The target is the flagellar protein FliT from Natronospira.

Target sequence: MAAVFEQEWLERLPLPRRALLERVAELQTEIAEAAAGGDWVRTSELERQRAGKLHQLYRNLDSLSGEEGEALAEVTRRLIEEDRALVDRVARERDRLGVELGSLRRGQRAVDAYTRHAEG

Starting binder sequence: MDLYSVIIGLLASNIILIIYLAKFGDDGEDYFDYAINSLKEEYKDADEEDKKIIESMIEELEKELEKAKKK

Co-folded model of the target and the binder:
């Protein structure tokens, strides 16, 4: 969590929103690690948890002061950048998996064609 | 597990973040362009179920972008 959000903006936000941001940062790390490990079931589960925390972060915006709103805007810019980085990281791991699956699918297609021919 | 579903979910979160940033009155047009282009790239290789989701996401972004330009 330490370097994801500037302390100046975190200190201006109410504690519940800070706690949500801390959890989001943890989830981003966990998503990247799960994707790198090829655990796509867990990656999907973590992504849904992160999305849920983001929805909670933006509840009740009308209650924020102007100062709190400015801090949340700056945090949001950082979150957009972090989300982009996460998309790139997960996409790279998907592409690596796609190469491995392509090799398996070529072998499976040969087996399937063999099986159909033998049955038929 | 559907690898495209994870990336689509992350892109959906990107859209939500951009829409909230626009509510703070900030210049968000570059962020919209990024999100739209990213969705179009994912659309090319998506299955039919994911294509429908992506089309809906692009449509929503374009509506929000037009609102921002008319202000």
């Amino acid at each position: 969590m330490a370097a994801v959000f500037e302390q100046e903006w975190l200190e201006r936000l109410p504690l519940p929103r800070r706690a949500l941001l801390e959890r989001v940062a943890e989830l981003q790390t966990e998503i990247a690690e799960a994707a790198a490990g090829g655990d796509w079931v867990r990656t999907s589960e973590l992504e849904r948890q992160r999305a849920g925390k983001l929805h909670q972060l933006y509840r009740n915006l009308d209650s924020l002061s102007g100062e709190e709103g400015e801090a949340l805007a700056e945090v949001t810019r950082r979150l957009i950048e972090e989300d982009r980085a996460l998309v790139d990281r997960v996409a790279r791991e998907r592409d690596r998996l796609g190469v491995e699956l392509g090799s398996l699918r070529r072998g499976q297609r040969a087996v399937d064609a063999y099986t159909r021919h033998a049955e038929g | 597990m559907d690898l495209y579903s994870v990336i689509i979910g992350l892109l959906a979160s990107n859209i939500i973040l951009i829409i909230y940033l626009a509510k703070f009155g900030d210049d968000g047009e570059d962020y919209f362009d990024y999100a739209i282009n990213s969705l179009k790239e994912e659309y090319k290789d998506a299955d039919e179920e994911d294509k429908k989701i992506i089309e809906s996401m692009i449509e929503e972004l374009e509506k929000e972008l037009e609102k921002a330009k008319k202000k």

All structures and effects described here are a structural model's predictions, plausible but untested by experiment.

The first mutant combined G9N and E42W, and it ranked lower than the starting design, which remained the reference. On the binder's second helix, Glu42 had formed a salt bridge with the target's Arg94. Tryptophan still lay against that arginine but could not pair with its charge. Position 9, on the first helix, only grazed the target before and after. The lost bridge may have mattered, but the binder also moved, and neither substitution was tested alone.

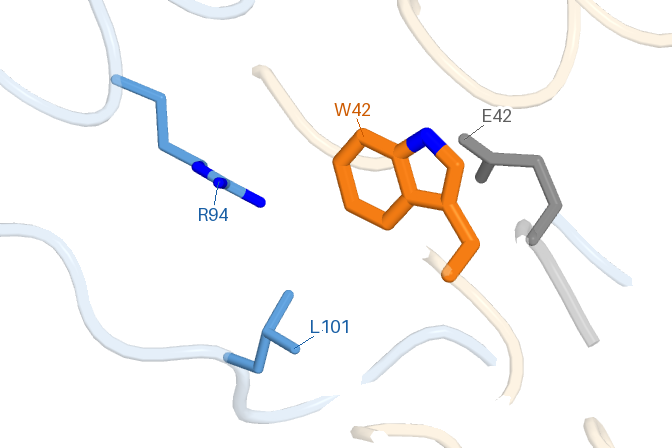
E42W beside the target's Arg94 and Leu101, with the old side chain in gray, the new one in orange and target residues in blue. These views use one predicted model apiece and draw its polar contacts as dashes; the text follows the consensus of the predictions, so the two can differ.

Pairing I7W with Y20M gave a far poorer predicted binder. Ile7, on the first helix, had nestled against the target's Val90, Ala91 and Arg94, whereas the bulkier tryptophan only brushed Val87 and Arg94 from a displaced binder. Farther along that helix, Met20 kept the tyrosine's contact with the target's Tyr58 but lost Leu61. Either loss of fit could have contributed.

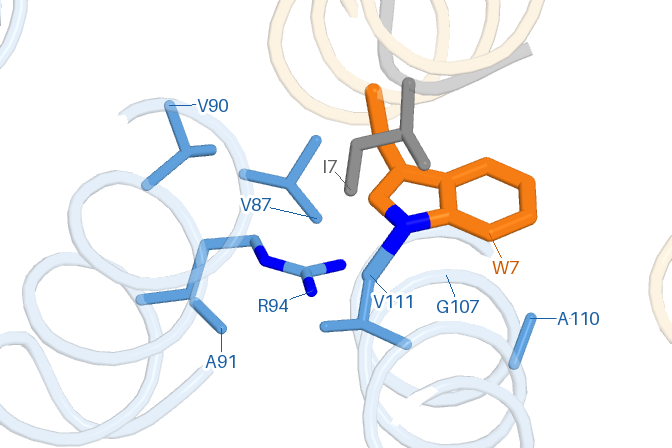
I7W with the target's Val87, Val90, Ala91 and Arg94.

L21Q left the ranking about where it was. The binder's Leu21 had rested against the target's Arg77 and Ile80, and glutamine kept both while reaching Thr76. This spot late in the first helix seemed to tolerate a polar group on a side chain of similar size, but the substitution was not kept.

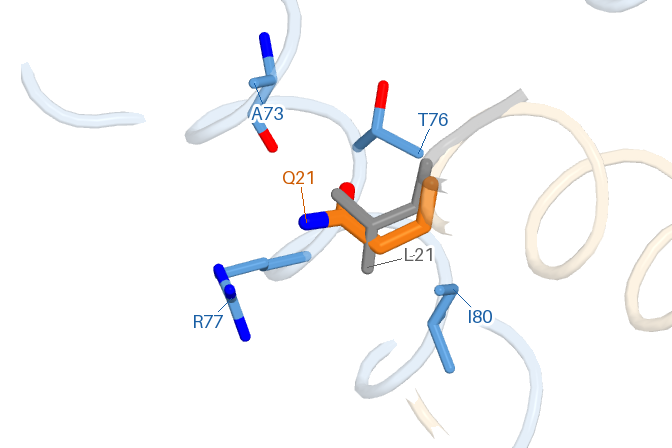
L21Q among the target's Ala73, Thr76, Arg77 and Ile80.

L10M was expected to neither help nor hurt. Like leucine, the flexible, nonpolar methionine fitted against the target's Glu47, Leu86, Val87 and Val90, which probably explains the tie. A backbone hydrogen bond to Glu47 appeared, while the binder's Asn14 lost its bond to the backbone of the target's Ile80. The reference retained leucine.

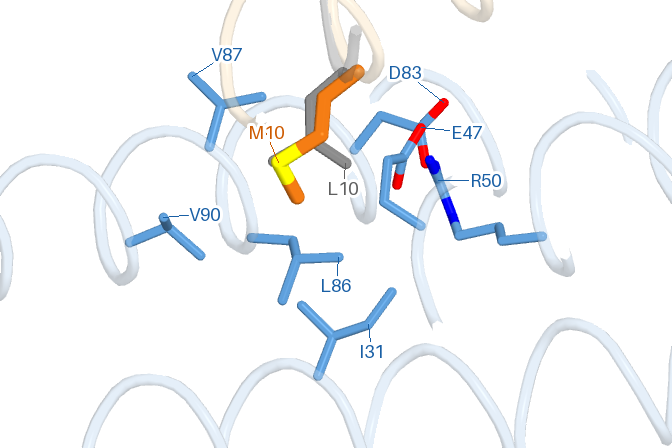
L10M surrounded by the target's Glu47, Leu86, Val87 and Val90.

The mutant carrying S13R and L21F ranked far lower. The model could not place it reliably on the target, so there were no new contacts to interpret. The binder's small Ser13 had sat just within reach of the target's Glu47, Arg50, Ala51, Leu54 and Asp83. Arginine may have been too large there, or the ring at binder position 21 may have crowded the target's Arg77 and Ile80.

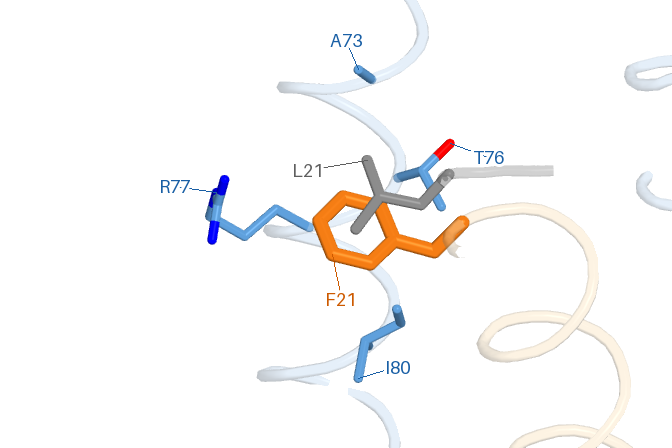
L21F with the target's Ala73, Thr76, Arg77 and Ile80.

Together, F24M and D30E made little difference to predicted binding and were not carried forward. At the end of the binder's first helix, Met24 preserved the phenylalanine's contacts with the target's Leu72 and Ala73 and added Thr76. On the second helix, Glu30 gained a salt bridge to the target's Arg77. However, the binder's Asp26 came close to the target's Glu74, and repulsion between them may have offset any gain.

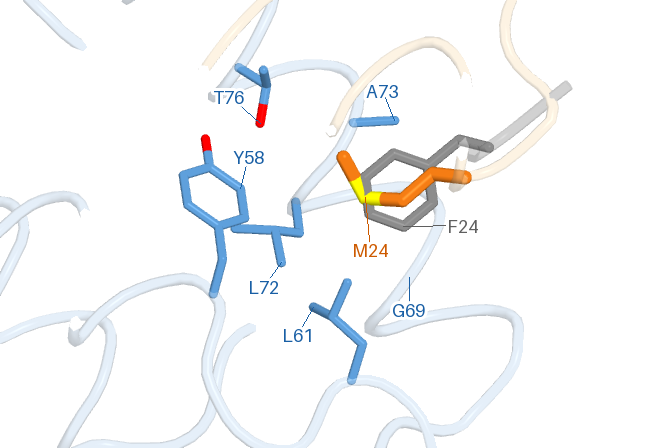
F24M near the target's Leu72, Ala73 and Thr76.

On its own, I7W was expected to hurt badly. Tryptophan touched the target's Ala91 and Arg94 but lost the isoleucine's contact with Val90, and the binder again settled in a different position. This substitution was therefore enough for a large drop without Y20M. The likely reason is that a broad, rigid ring cannot sit where a compact, branched side chain fitted.

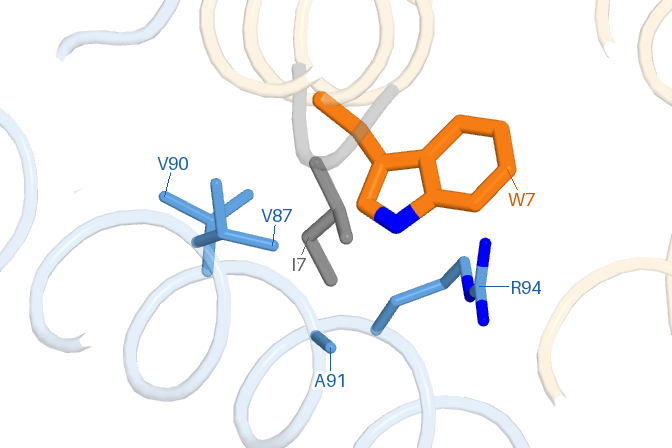
I7W facing the target's Val87, Val90, Ala91 and Arg94.

With L3K and L17D, the design became a poorer predicted binder. The binder's Leu3 had leaned on the target's Trp40 and Arg94, while lysine found no lasting partner. Leu17, in the middle of the same helix, had occupied a largely nonpolar patch formed by the target's Tyr58, Thr76, Leu79 and Ile80. Aspartate made a hydrogen bond to Tyr58, but it put a negative charge into that patch, close to the target's Asp83. That looks costly, although its effect cannot be separated from that of L3K.

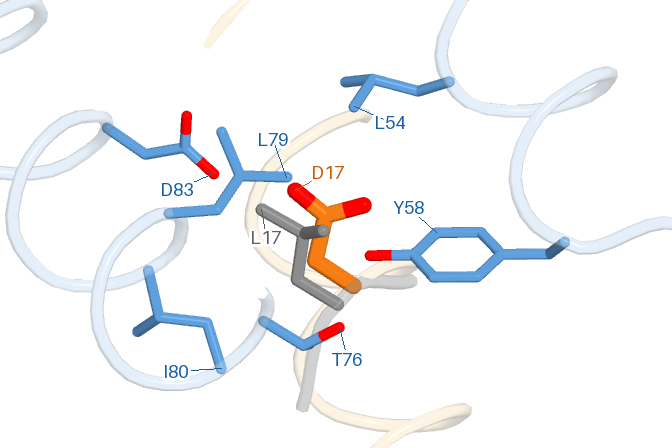
L17D among the target's Tyr58, Leu79, Ile80 and Asp83.

D26V, in the loop after the binder's first helix, ranked higher and became the reference. Aspartate had formed a salt bridge with the target's Arg77, whereas valine only skimmed Ala73 and Arg77. The gains appeared elsewhere: the binder's Leu17 reached the target's Leu54, and the binder's Phe24 reached the target's Tyr58 and Leu61. Perhaps the altered loop let the helix seat more snugly, outweighing a salt bridge at the edge.

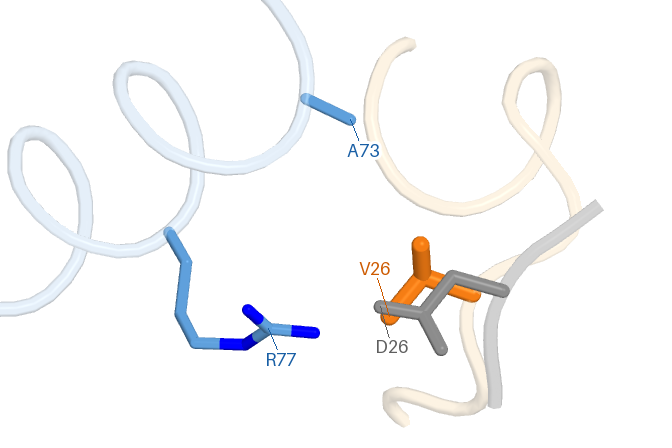
D26V next to the target's Ala73 and Arg77.

Adding L3G and Y4D produced a better predicted binder, and both joined D26V in the reference. Near the start of the first helix, Tyr4 had lain against the target's Arg94, and aspartate now formed salt bridges with both Arg94 and Arg109. Glycine gave up most of the leucine's contact with the target's Trp40 and Arg94. Charge pairing is an appealing explanation, though no mutant isolated it.

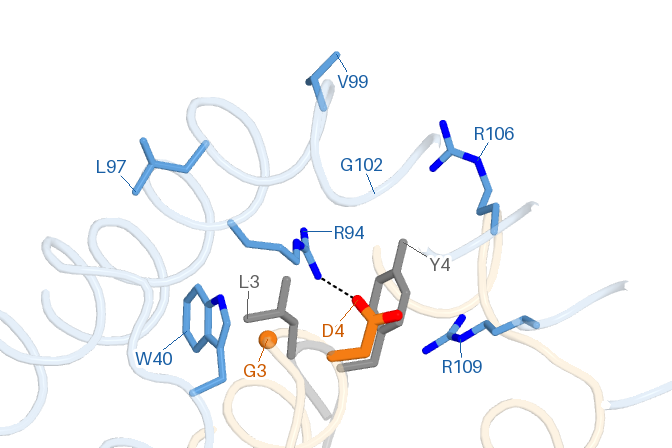
Y4D and L3G with the target's Trp40, Arg94 and Arg109.

V6I ranked lower than this new reference. The binder's Val6 had sat against the target's Thr43, Ser44 and Glu47, and isoleucine kept them all while adding Trp40. The contacts do not explain the decline, though the space may simply suit the smaller side chain.

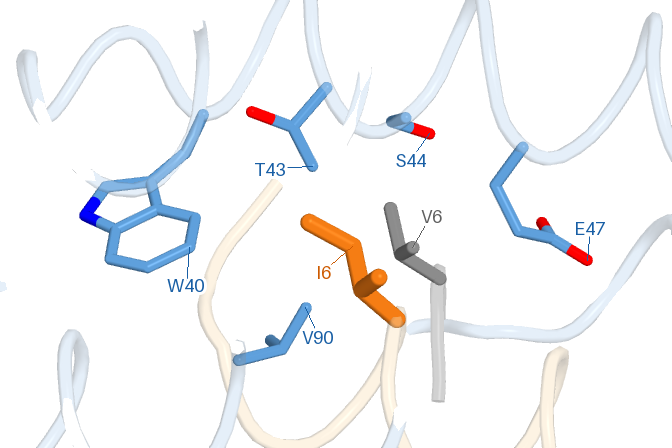
V6I against the target's Trp40, Thr43, Ser44 and Glu47.

Combining I7W and L17V was expected to hurt severely, and the model found no dependable arrangement for the complex. Tryptophan at binder position 7 had already been damaging alone. Shortening the binder's Leu17 may also have withdrawn it from the target's Leu54, Tyr58, Thr76, Leu79 and Ile80, but its share of the loss is unknown.

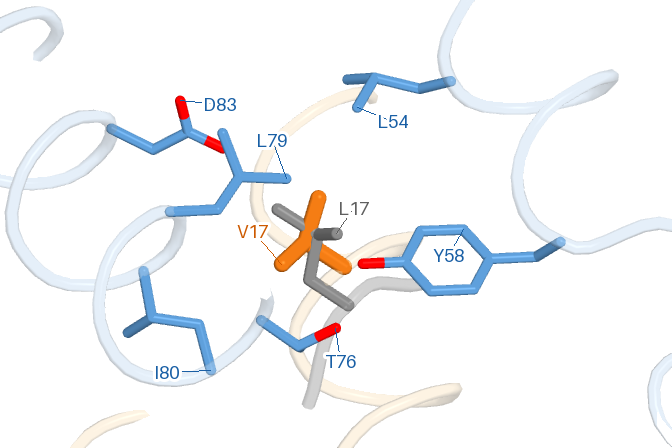
L17V with the target's Leu54, Tyr58, Thr76, Leu79 and Ile80.

The L10F and Y34M mutant was a much poorer predicted binder. Phe10 kept the leucine's partners and also reached the target's Ile31, possibly overfilling a site that had accepted methionine. On the binder's second helix, Met34 stayed against the target's Arg84 but lost the hydrogen bond that the tyrosine made to Asp88. Crowding, the missing bond or both could have been responsible.

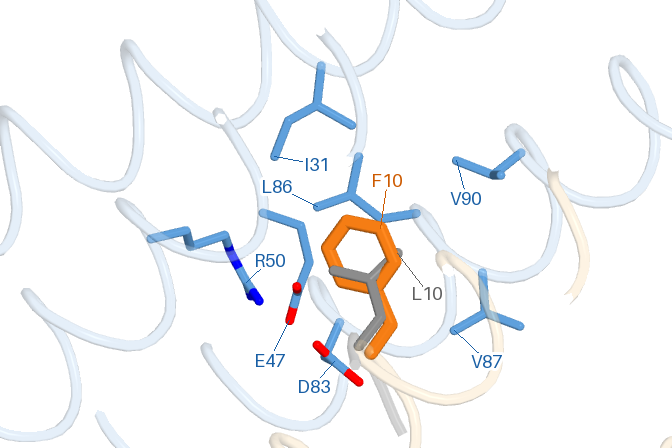
L10F amid the target's Ile31, Glu47, Leu86, Val87 and Val90.

Y20F, which removed just a hydroxyl group, ranked lower. The ring still met the target's Tyr58 and Leu61 and now also touched Leu72, Ala73 and Thr76. Meanwhile, the binder's Leu17 lost the target's Leu54, and the binder's Phe24 lost the target's Tyr58 and Leu61. These were the very contacts that had arrived with D26V, suggesting that the ring gained partners at its neighbours' expense.

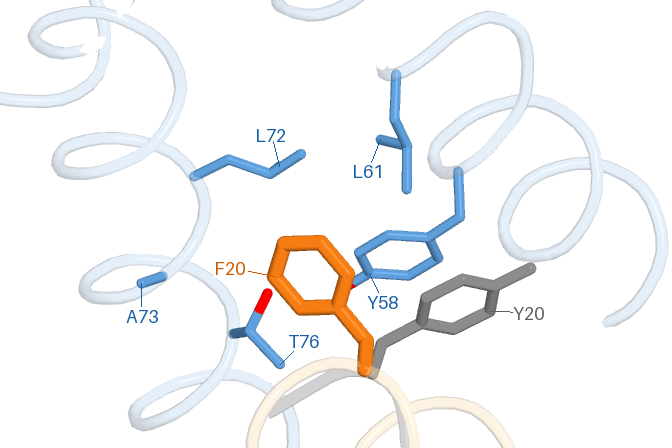
Y20F among the target's Tyr58, Leu61, Leu72, Ala73 and Thr76.

Y31D, on the binder's second helix, was expected to hurt. Tyrosine had stretched across the target's Arg77, Ile80 and Glu81 and formed a hydrogen bond with Glu81. The short aspartate kept only Ile80 from that set and gained a salt bridge to the target's Arg84, apparently too little to replace the ring and its hydroxyl.

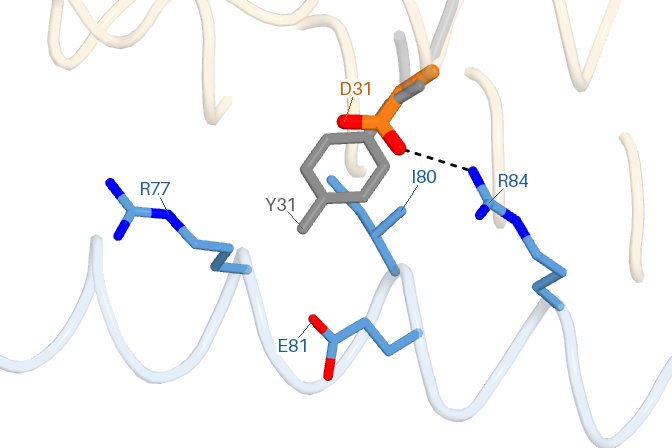
Y31D beside the target's Arg77, Ile80, Glu81 and Arg84.

G3M together with Y20F made a poorer predicted binder than the reference. Methionine reached the target's Trp40, Arg94 and Leu97, where glycine had offered almost nothing. With Phe20, however, the binder's Leu17 and Phe24 shed the same contacts as before. Since Y20F alone had also ranked lower, methionine evidently did not rescue it, and its own effect remained unclear.

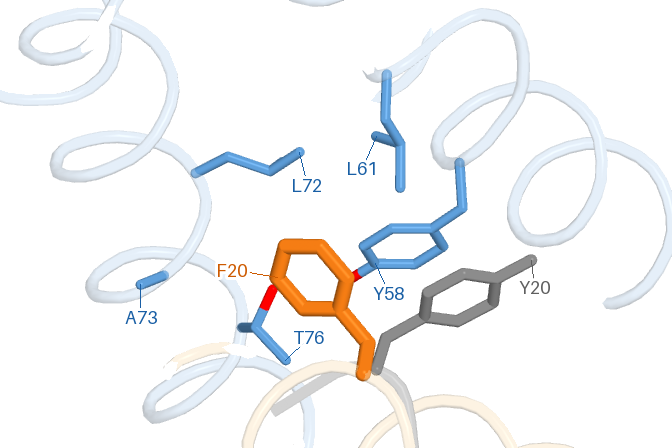
Y20F with the target's Tyr58, Leu61, Leu72, Ala73 and Thr76.

The best design overall carried L3G, Y4D and D26V. It ranked far higher than the start, and its interface was modelled with confidence.

Its sequence: MDGDSVIIGLLASNIILIIYLAKFGVDGEDYFDYAINSLKEEYKDADEEDKKIIESMIEELEKELEKAKKK

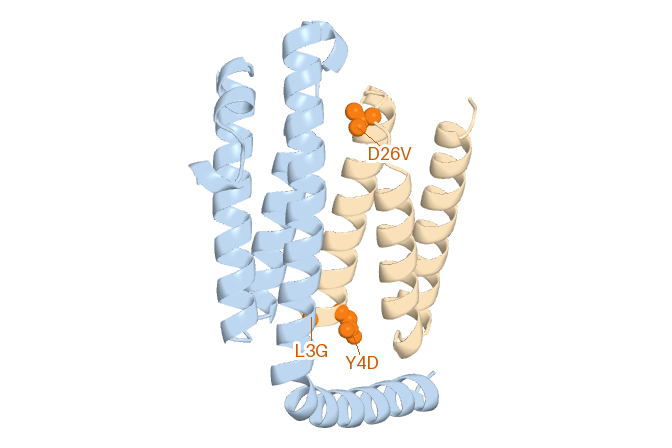
The whole final complex, with the target in pale blue, the binder in pale orange and the side chains that differ from the start as orange spheres.

For this target, the predictions favor a first helix that lays moderately sized nonpolar side chains along FliT's helices. The binder's Val6 met the target's Thr43, Ser44 and Glu47, its Ile7 and Leu10 covered the patch around the target's Val90, and its Leu17 sat among the target's Leu54, Tyr58, Leu79 and Ile80. Methionine was tolerated at binder position 10 and glutamine at 21. The binder's Asn14, never varied, supplied hydrogen bonds to the target's Asp83 and the backbone of Ile80.

Around that core, the predictions favor tyrosine at binder positions 20 and 31, and possibly 34, with the latter two hydrogen bonding to the target's Glu81 and Asp88. They also favor a nonpolar side chain at binder position 24 and valine over aspartate at 26. Acidic binder residues appear to suit the target's Arg94 and Arg109, which Asp2, Asp4 and Glu42 engaged between them.

The changes to avoid in the binder are tryptophan at 7 above all, then isoleucine at 6, phenylalanine at 20 and aspartate at 31. A ring at 10 or 21, arginine at 13, a charged or shorter residue at 17 and loss of the acid at 42 are also suspect, though each was seen only alongside another substitution. Extra contacts or a new salt bridge did not reliably improve predicted binding, so each side chain is best judged along with its effect on its neighbours.